Reading a minibinder interface on a bacterial monooxygenase

The surface covered by this binder is a largely helical stretch of an antibiotic biosynthesis monooxygenase from Actinomycetes. It is mostly nonpolar, with small alanines set among isoleucine, proline, valine and tryptophan side chains, and with a lysine and a histidine offering polar groups. The binder is a helical miniprotein of 69 residues.

Target sequence: MFAVTRLRVPEDDVPAFTAAVDALLAALAARPGHRGGDVGRCVDDPALWALVTRWDGVGAYRRALSAAEVKIAGAPVWVHALDEPGVYDPI

Starting binder sequence: SKEEVLKELKKELGVAPEDVLEVYKALKEAFEKKFGKKAIKEDKAPAKFFGIDTKTFFSLINKLEKLEQ

Computed backbone of the complex, before any changes:
């Protein structure tokens, strides 16, 4: 499965955001069932970003989100997140 | 009491008791940096934050910090 989080990040926040997302991706990569992750900036709207992670299953993803170190690293990232569904079963 | 507030915070954060203080401080810091310290007062904060009701979260934090002096 994969998870997609879209984020809206003001230009002034980008240096802190990119450092925070690097830390978050590292914390997620240490969690059981992690298969990969990436972050990208939207080409057509530079305030919009996407964080994509892959997992063995929804359970692995949700257990990773419950870890204290992931919550701590994720706090400065998730504050920018859009309120939308982000958990996908691949076809 | 302080113990009761910490119990409620632990419940809201969904973490082990030994992690509550570090997690809430990280969340508070990130929120205040994004929205400002007056965002709750000025009704400029999102209703939910990390899946937690924002007003509930800051109510618990304010109680806890008063008790710590």

At the outset, the binder's second helix lies along the target from Ala68 and Lys71, past Ile72, Ala75 and Pro76, to Val79 and His80. The end of the first helix and the loop after it meet target Ala68 and Lys71, while Phe49 and Phe50 in the binder's fourth helix together cover target Ala75, Trp78 and Val79.

All structures and effects described here are computer predictions, and none has been confirmed by experiment. Each design is made from the working design, the best one so far, and is compared with it.

Design 1. The substitution L13Y, at the end of the binder's first helix, lowers predicted affinity. Leu13 hydrogen-bonds to target Lys71 through its backbone, and tyrosine keeps that bond without adding anything through its ring. Meanwhile, binder Val15 loses its contact with target Ala68, so the larger side chain may be disturbing the neighboring loop. Leucine stays.

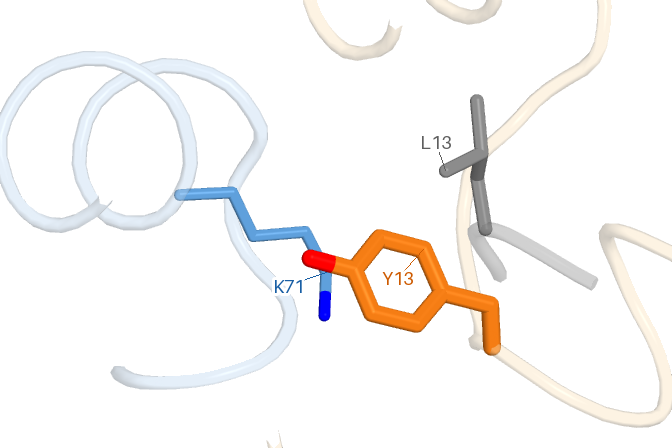
L13Y beside target Lys71, with the old side chain in gray, the new one in orange and target residues in blue. These views use one predicted model apiece and draw its polar contacts as dashes; a bond that most other predictions lack is treated as absent in the text.

Design 2. With V15K, in the loop after the first helix, predicted affinity is far lower. Val15 rests against target Ala68 and Lys71, whereas the lysine variant yields no reliable model of the complex. A plausible reason is that it trades a compact nonpolar group for a long, positively charged one right beside the target's own lysine. The substitution is dropped.

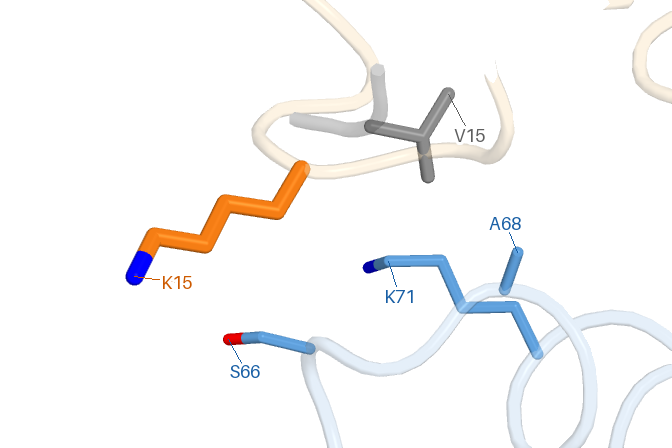
V15K, with the variant laid onto the earlier design's pose, near target Ser66, Ala68 and Lys71.

Design 3. F50Y, in the fourth helix, leaves predicted affinity about the same. Phe50 lies against target Ala75, Trp78 and Val79. Tyrosine keeps Trp78, forms a hydrogen bond to it and reaches Lys71, but gives up Ala75 and Val79. The new interactions seem to offset the lost ones and no more, and the working design keeps phenylalanine.

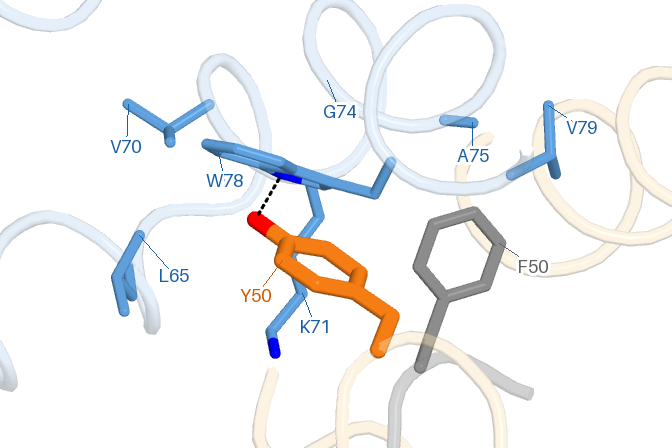
F50Y among target Leu65, Val70, Lys71, Gly74, Ala75, Trp78 and Val79.

Design 4. Predicted affinity is much lower with V23M, in the second helix. Val23 is nestled among target Ala68, Lys71 and Ile72, and with methionine the binder cannot be placed on the target with confidence. Both side chains are nonpolar, which points to shape: the longer methionine probably does not fit where valine does. Val23 remains.

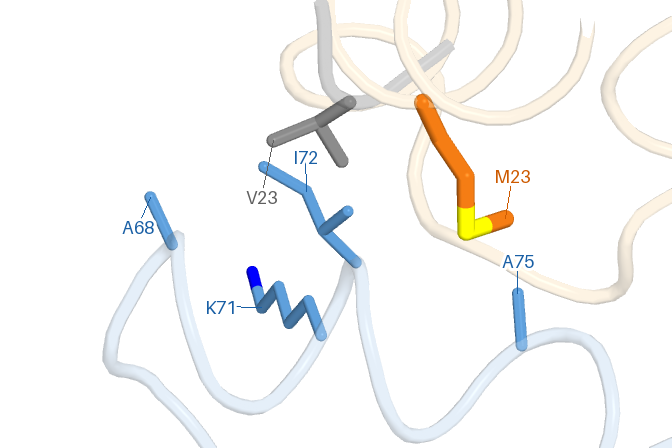
V23M with target Ala68, Lys71, Ile72 and Ala75.

Design 5. G14W in the first loop and E22R in the second helix together make little difference to predicted affinity. Gly14 only grazes target Ser66 and Lys71, and tryptophan does no more than graze Ser66. Arg22 keeps the contact that Glu22 makes with target Ile72 and adds a salt bridge to Glu69, while binder Leu27 comes against target Ala75. An exposed salt bridge is often worth little because water competes for both charges, though the two substitutions could also be canceling each other. Neither is carried forward.

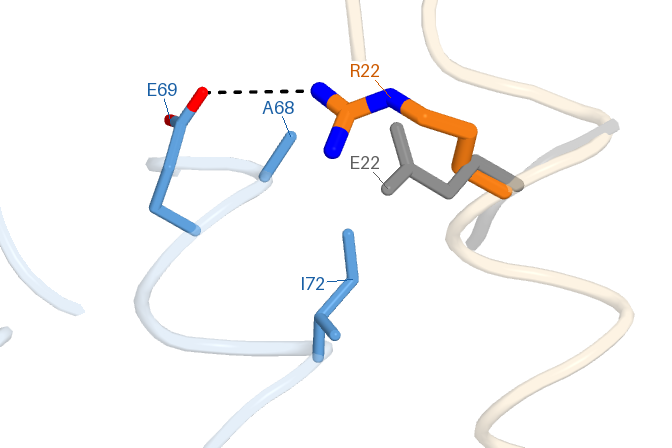
E22R near target Ala68, Glu69 and Ile72.

Design 6. A30L, further along the second helix, makes predicted affinity far lower. The methyl group of Ala30 sits against target Ala75 and Pro76, and the leucine variant has no dependable bound arrangement. Where an alanine already reaches the opposing helix, there is likely too little room for a side chain as big as leucine. Alanine is retained.

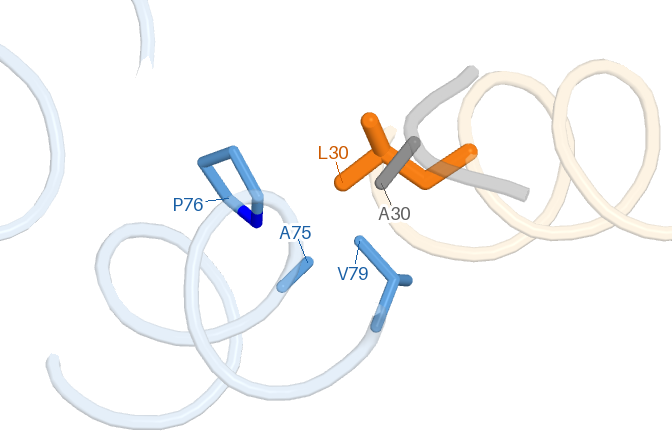
A30L facing target Ala75, Pro76 and Val79.

Design 7. The pair A26L and L27F, both in the second helix, gives a much lower predicted affinity. Before the change, Ala26 touches target Ile72 and Leu27 just skims Lys71 and Ala75. Afterward, no trustworthy complex emerges. Added bulk on this close-fitting face is a reasonable suspect, but the loss cannot be assigned to either substitution alone. Both are discarded.

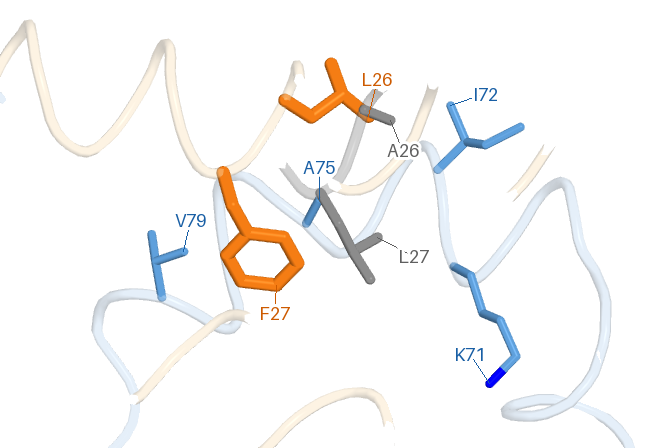
A26L and L27F, with the variant laid onto the earlier design's pose, near target Lys71, Ile72, Ala75 and Val79.

Design 8. With F50I, predicted affinity is essentially unchanged. Isoleucine preserves the phenylalanine's contacts with target Ala75 and Trp78 and lets go of Val79. Taken with the tyrosine variant, this suggests that position 50 needs no particular ring, and that several sizable, mostly nonpolar side chains can serve beside Trp78. Phe50 stays in place.

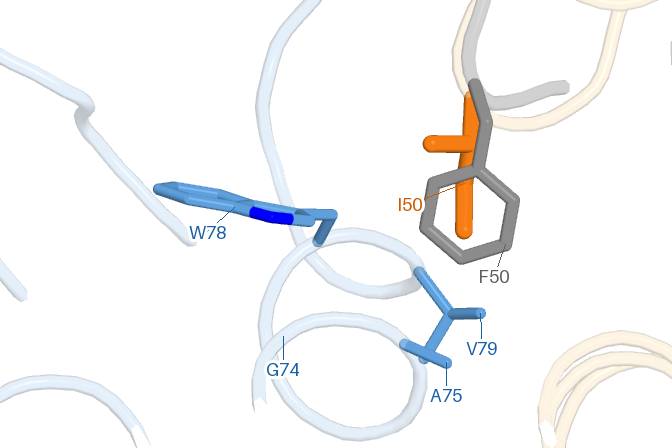
F50I beside target Gly74, Ala75, Trp78 and Val79.

Design 9. Combining K10A in the first helix with F49Y in the fourth gives higher predicted affinity. Position 10 makes no lasting contact with the target as either lysine or alanine. Phe49 leans on target Val79, whereas Tyr49 lies against Trp78, Ala81 and the strand residue Thr5, to which it also hydrogen-bonds. Nearby, binder Lys48 gains a hydrogen bond to the backbone of target Glu84, and the backbone of binder Phe50 gains one to target Lys71. Tyrosine suits a spot with both nonpolar surface and a polar partner, so the contacts make it the likelier contributor, although it is never tested apart from K10A. Both substitutions enter the working design.

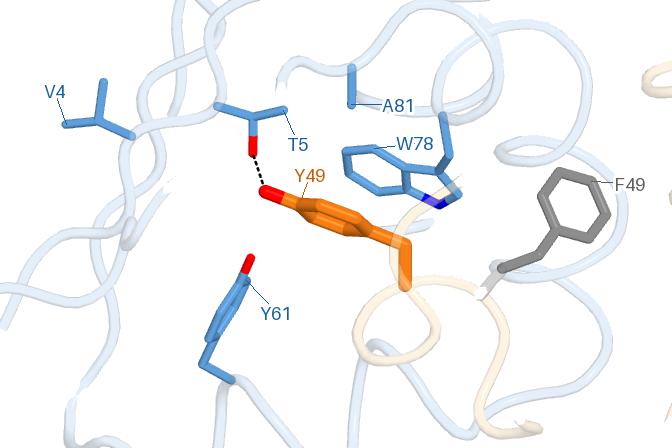
F49Y, with the old binder laid onto the new pose, among target Val4, Thr5, Tyr61, Trp78 and Ala81.

Design 10. E22D has no appreciable effect on predicted affinity. Aspartate keeps the charge of this second-helix residue but is a carbon shorter, and the contact with target Ile72 fades to a light touch. Elsewhere, binder Phe35 meets target Val79. The contact between Glu22 and Ile72 appears to be dispensable, or its loss is compensated. The working design keeps glutamate.

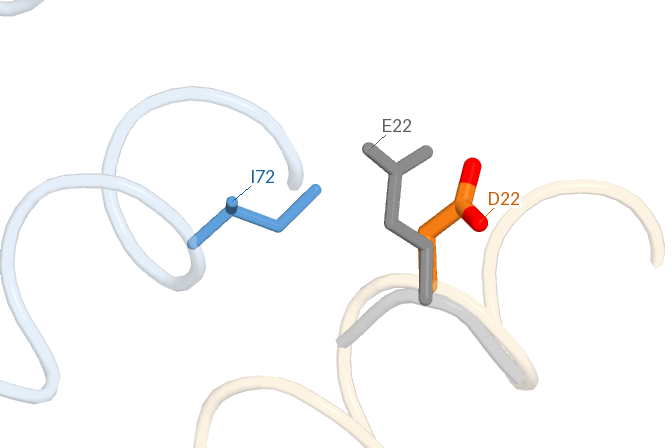
E22D next to target Ile72.

Design 11. Predicted affinity is lower with E22Y. Despite its size, tyrosine only brushes target Ile72. Aspartate does the same at no apparent cost, so the weakened contact does not explain the result. Glutamate, aspartate and arginine (the last alongside G14W) are all tolerated, which hints that this position prefers a charged side chain to an aromatic one. Tyrosine is not adopted.

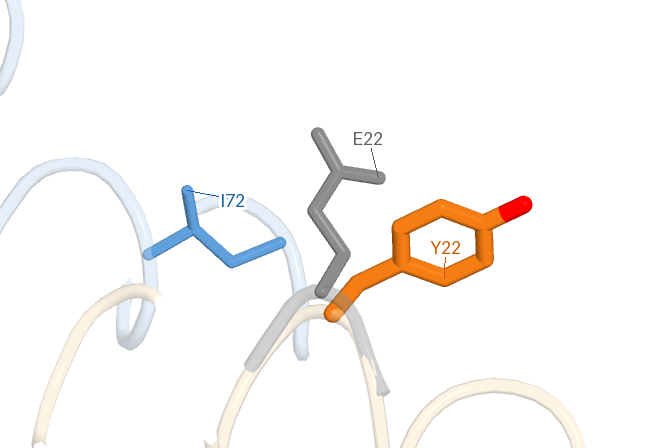
E22Y next to target Ile72.

Design 12. G51Q, in the loop after the fourth helix, results in higher predicted affinity. Gly51 has no side chain and scarcely reaches target Lys71. Glutamine extends along target Leu65 and Ser66 and hydrogen-bonds to the backbone of Arg62 and Ser66. Its length and its amide seem well matched to backbone groups that glycine leaves unused. The rest of the interface adjusts too: binder Leu27 settles against target Lys71, binder Ala45 against Asp83 and binder Pro46 against Val79, while binder Val15 loses contact with Lys71. Gln51 joins the working design.

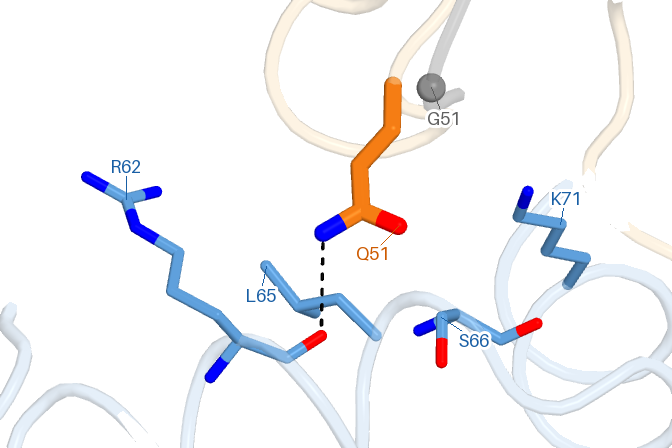
G51Q with target Arg62, Leu65, Ser66 and Lys71.

Design 13. L27Q, in the second helix, brings predicted affinity lower. Leu27 now lies against target Lys71, whose long carbon chain can act as a nonpolar surface. Glutamine makes only glancing contact with Lys71 and Ala75, and binder Phe50 loses target Val79. Binder Val15 regains Lys71 and binder Gln51 picks up a hydrogen bond to Ser66, but these apparently do not make up for placing a polar amide in a nonpolar spot. Leucine is kept.

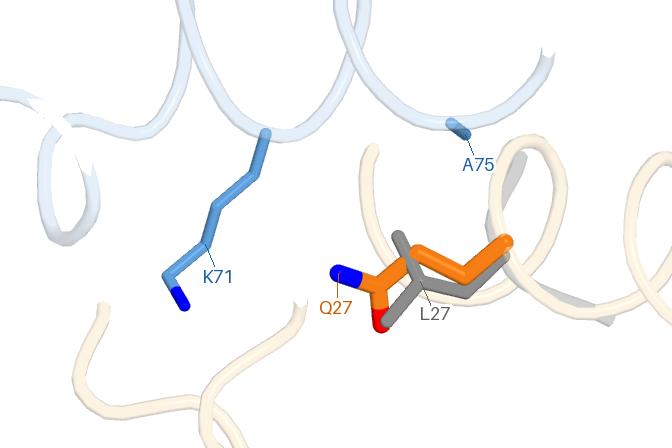
L27Q near target Lys71 and Ala75.

Design 14. Predicted affinity holds about level with A30S. Serine touches target Ala75 just as alanine does. Set against the earlier leucine variant, this suggests that small size matters more at position 30 than a strictly nonpolar side chain. With nothing gained, Ala30 stays.

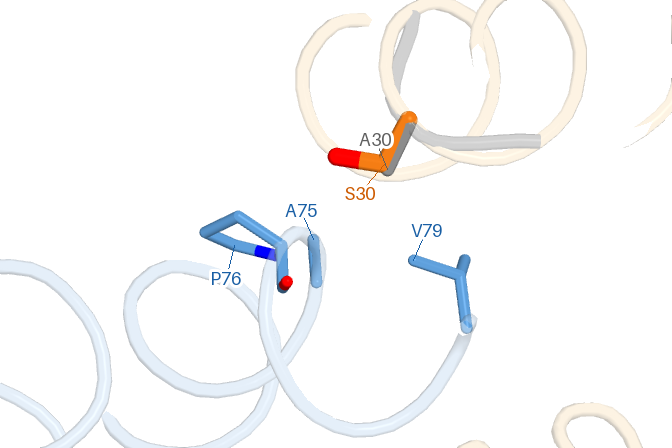
A30S facing target Ala75, Pro76 and Val79.

Design 15. When L27Q is paired with I40T, in the third helix, predicted affinity is far lower. Gln27 again gives up the leucine's contact with target Lys71 and only skims Ala75. Binder Ala45 loses target Asp83, while binder Val15 regains Lys71. Neither isoleucine nor threonine at position 40 is in sustained contact with the target, yet the drop is larger than for L27Q alone. I40T therefore seems to add a cost, perhaps by loosening the binder's own fold. Neither substitution is kept.

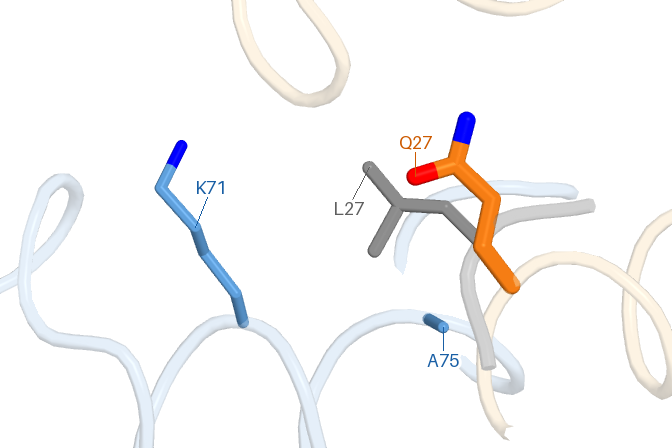
L27Q, from the design that also carries I40T, near target Lys71 and Ala75.

Design 16. With I52V, in the loop after the fourth helix, predicted affinity comes out much lower. Neither side chain makes a persistent contact with the target, and the only contact lost is between binder Pro46 and target Val79. That hardly explains so large an effect from removing one carbon. Ile52 may help brace the fourth helix and the adjacent Gln51 from inside the binder. Isoleucine remains.

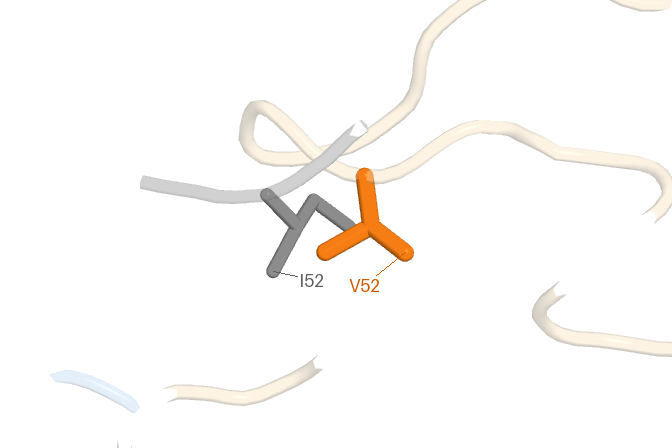
I52V, with no target residue close enough to be drawn.

The best design overall is design 12, which carries K10A, F49Y and G51Q. Its predicted affinity is far higher than that of the starting binder, and its interface is modelled with confidence.

Final binder sequence: SKEEVLKELAKELGVAPEDVLEVYKALKEAFEKKFGKKAIKEDKAPAKYFQIDTKTFFSLINKLEKLEQ

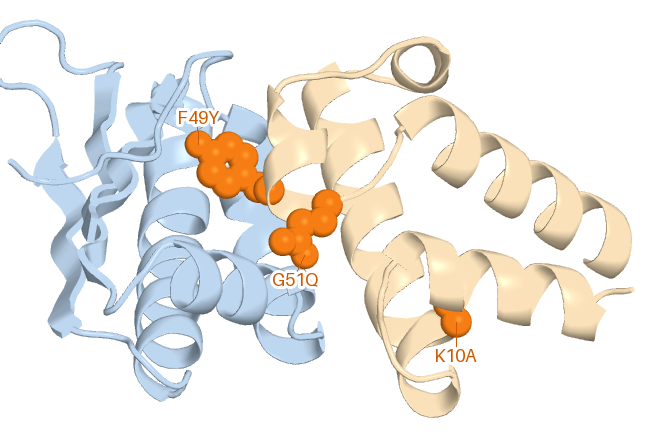
The whole final complex, with the target in pale blue, the binder in pale orange and the side chains that differ from the start as orange spheres.

For this target, the predictions favor a binder that fits closely along the stretch from Ala68 to His80. On the binder, that means compact nonpolar side chains at Val15 and Val23, leucine at position 27 against target Lys71, and alanine or serine at position 30 opposite target Ala75. Binder Leu13 and Phe50 hold Lys71 through their backbones, and binder Lys34 hydrogen-bonds to target His80. Beside target Trp78, position 50 accepts phenylalanine, tyrosine or isoleucine, while position 22 is tolerant of charged residues.

The predicted gains come with side chains that reach beyond this stretch and combine packing with hydrogen bonds: tyrosine at binder position 49, tested only together with K10A, toward target Thr5, and glutamine at position 51 toward the backbone of target Arg62 and Ser66. The predictions argue against extra bulk at binder positions 23 and 30 or at 26 and 27 together, lysine at 15, glutamine at 27 and tyrosine at 13 or 22. They also favor keeping Ile52, and probably Ile40, even though neither has a steady contact with the target.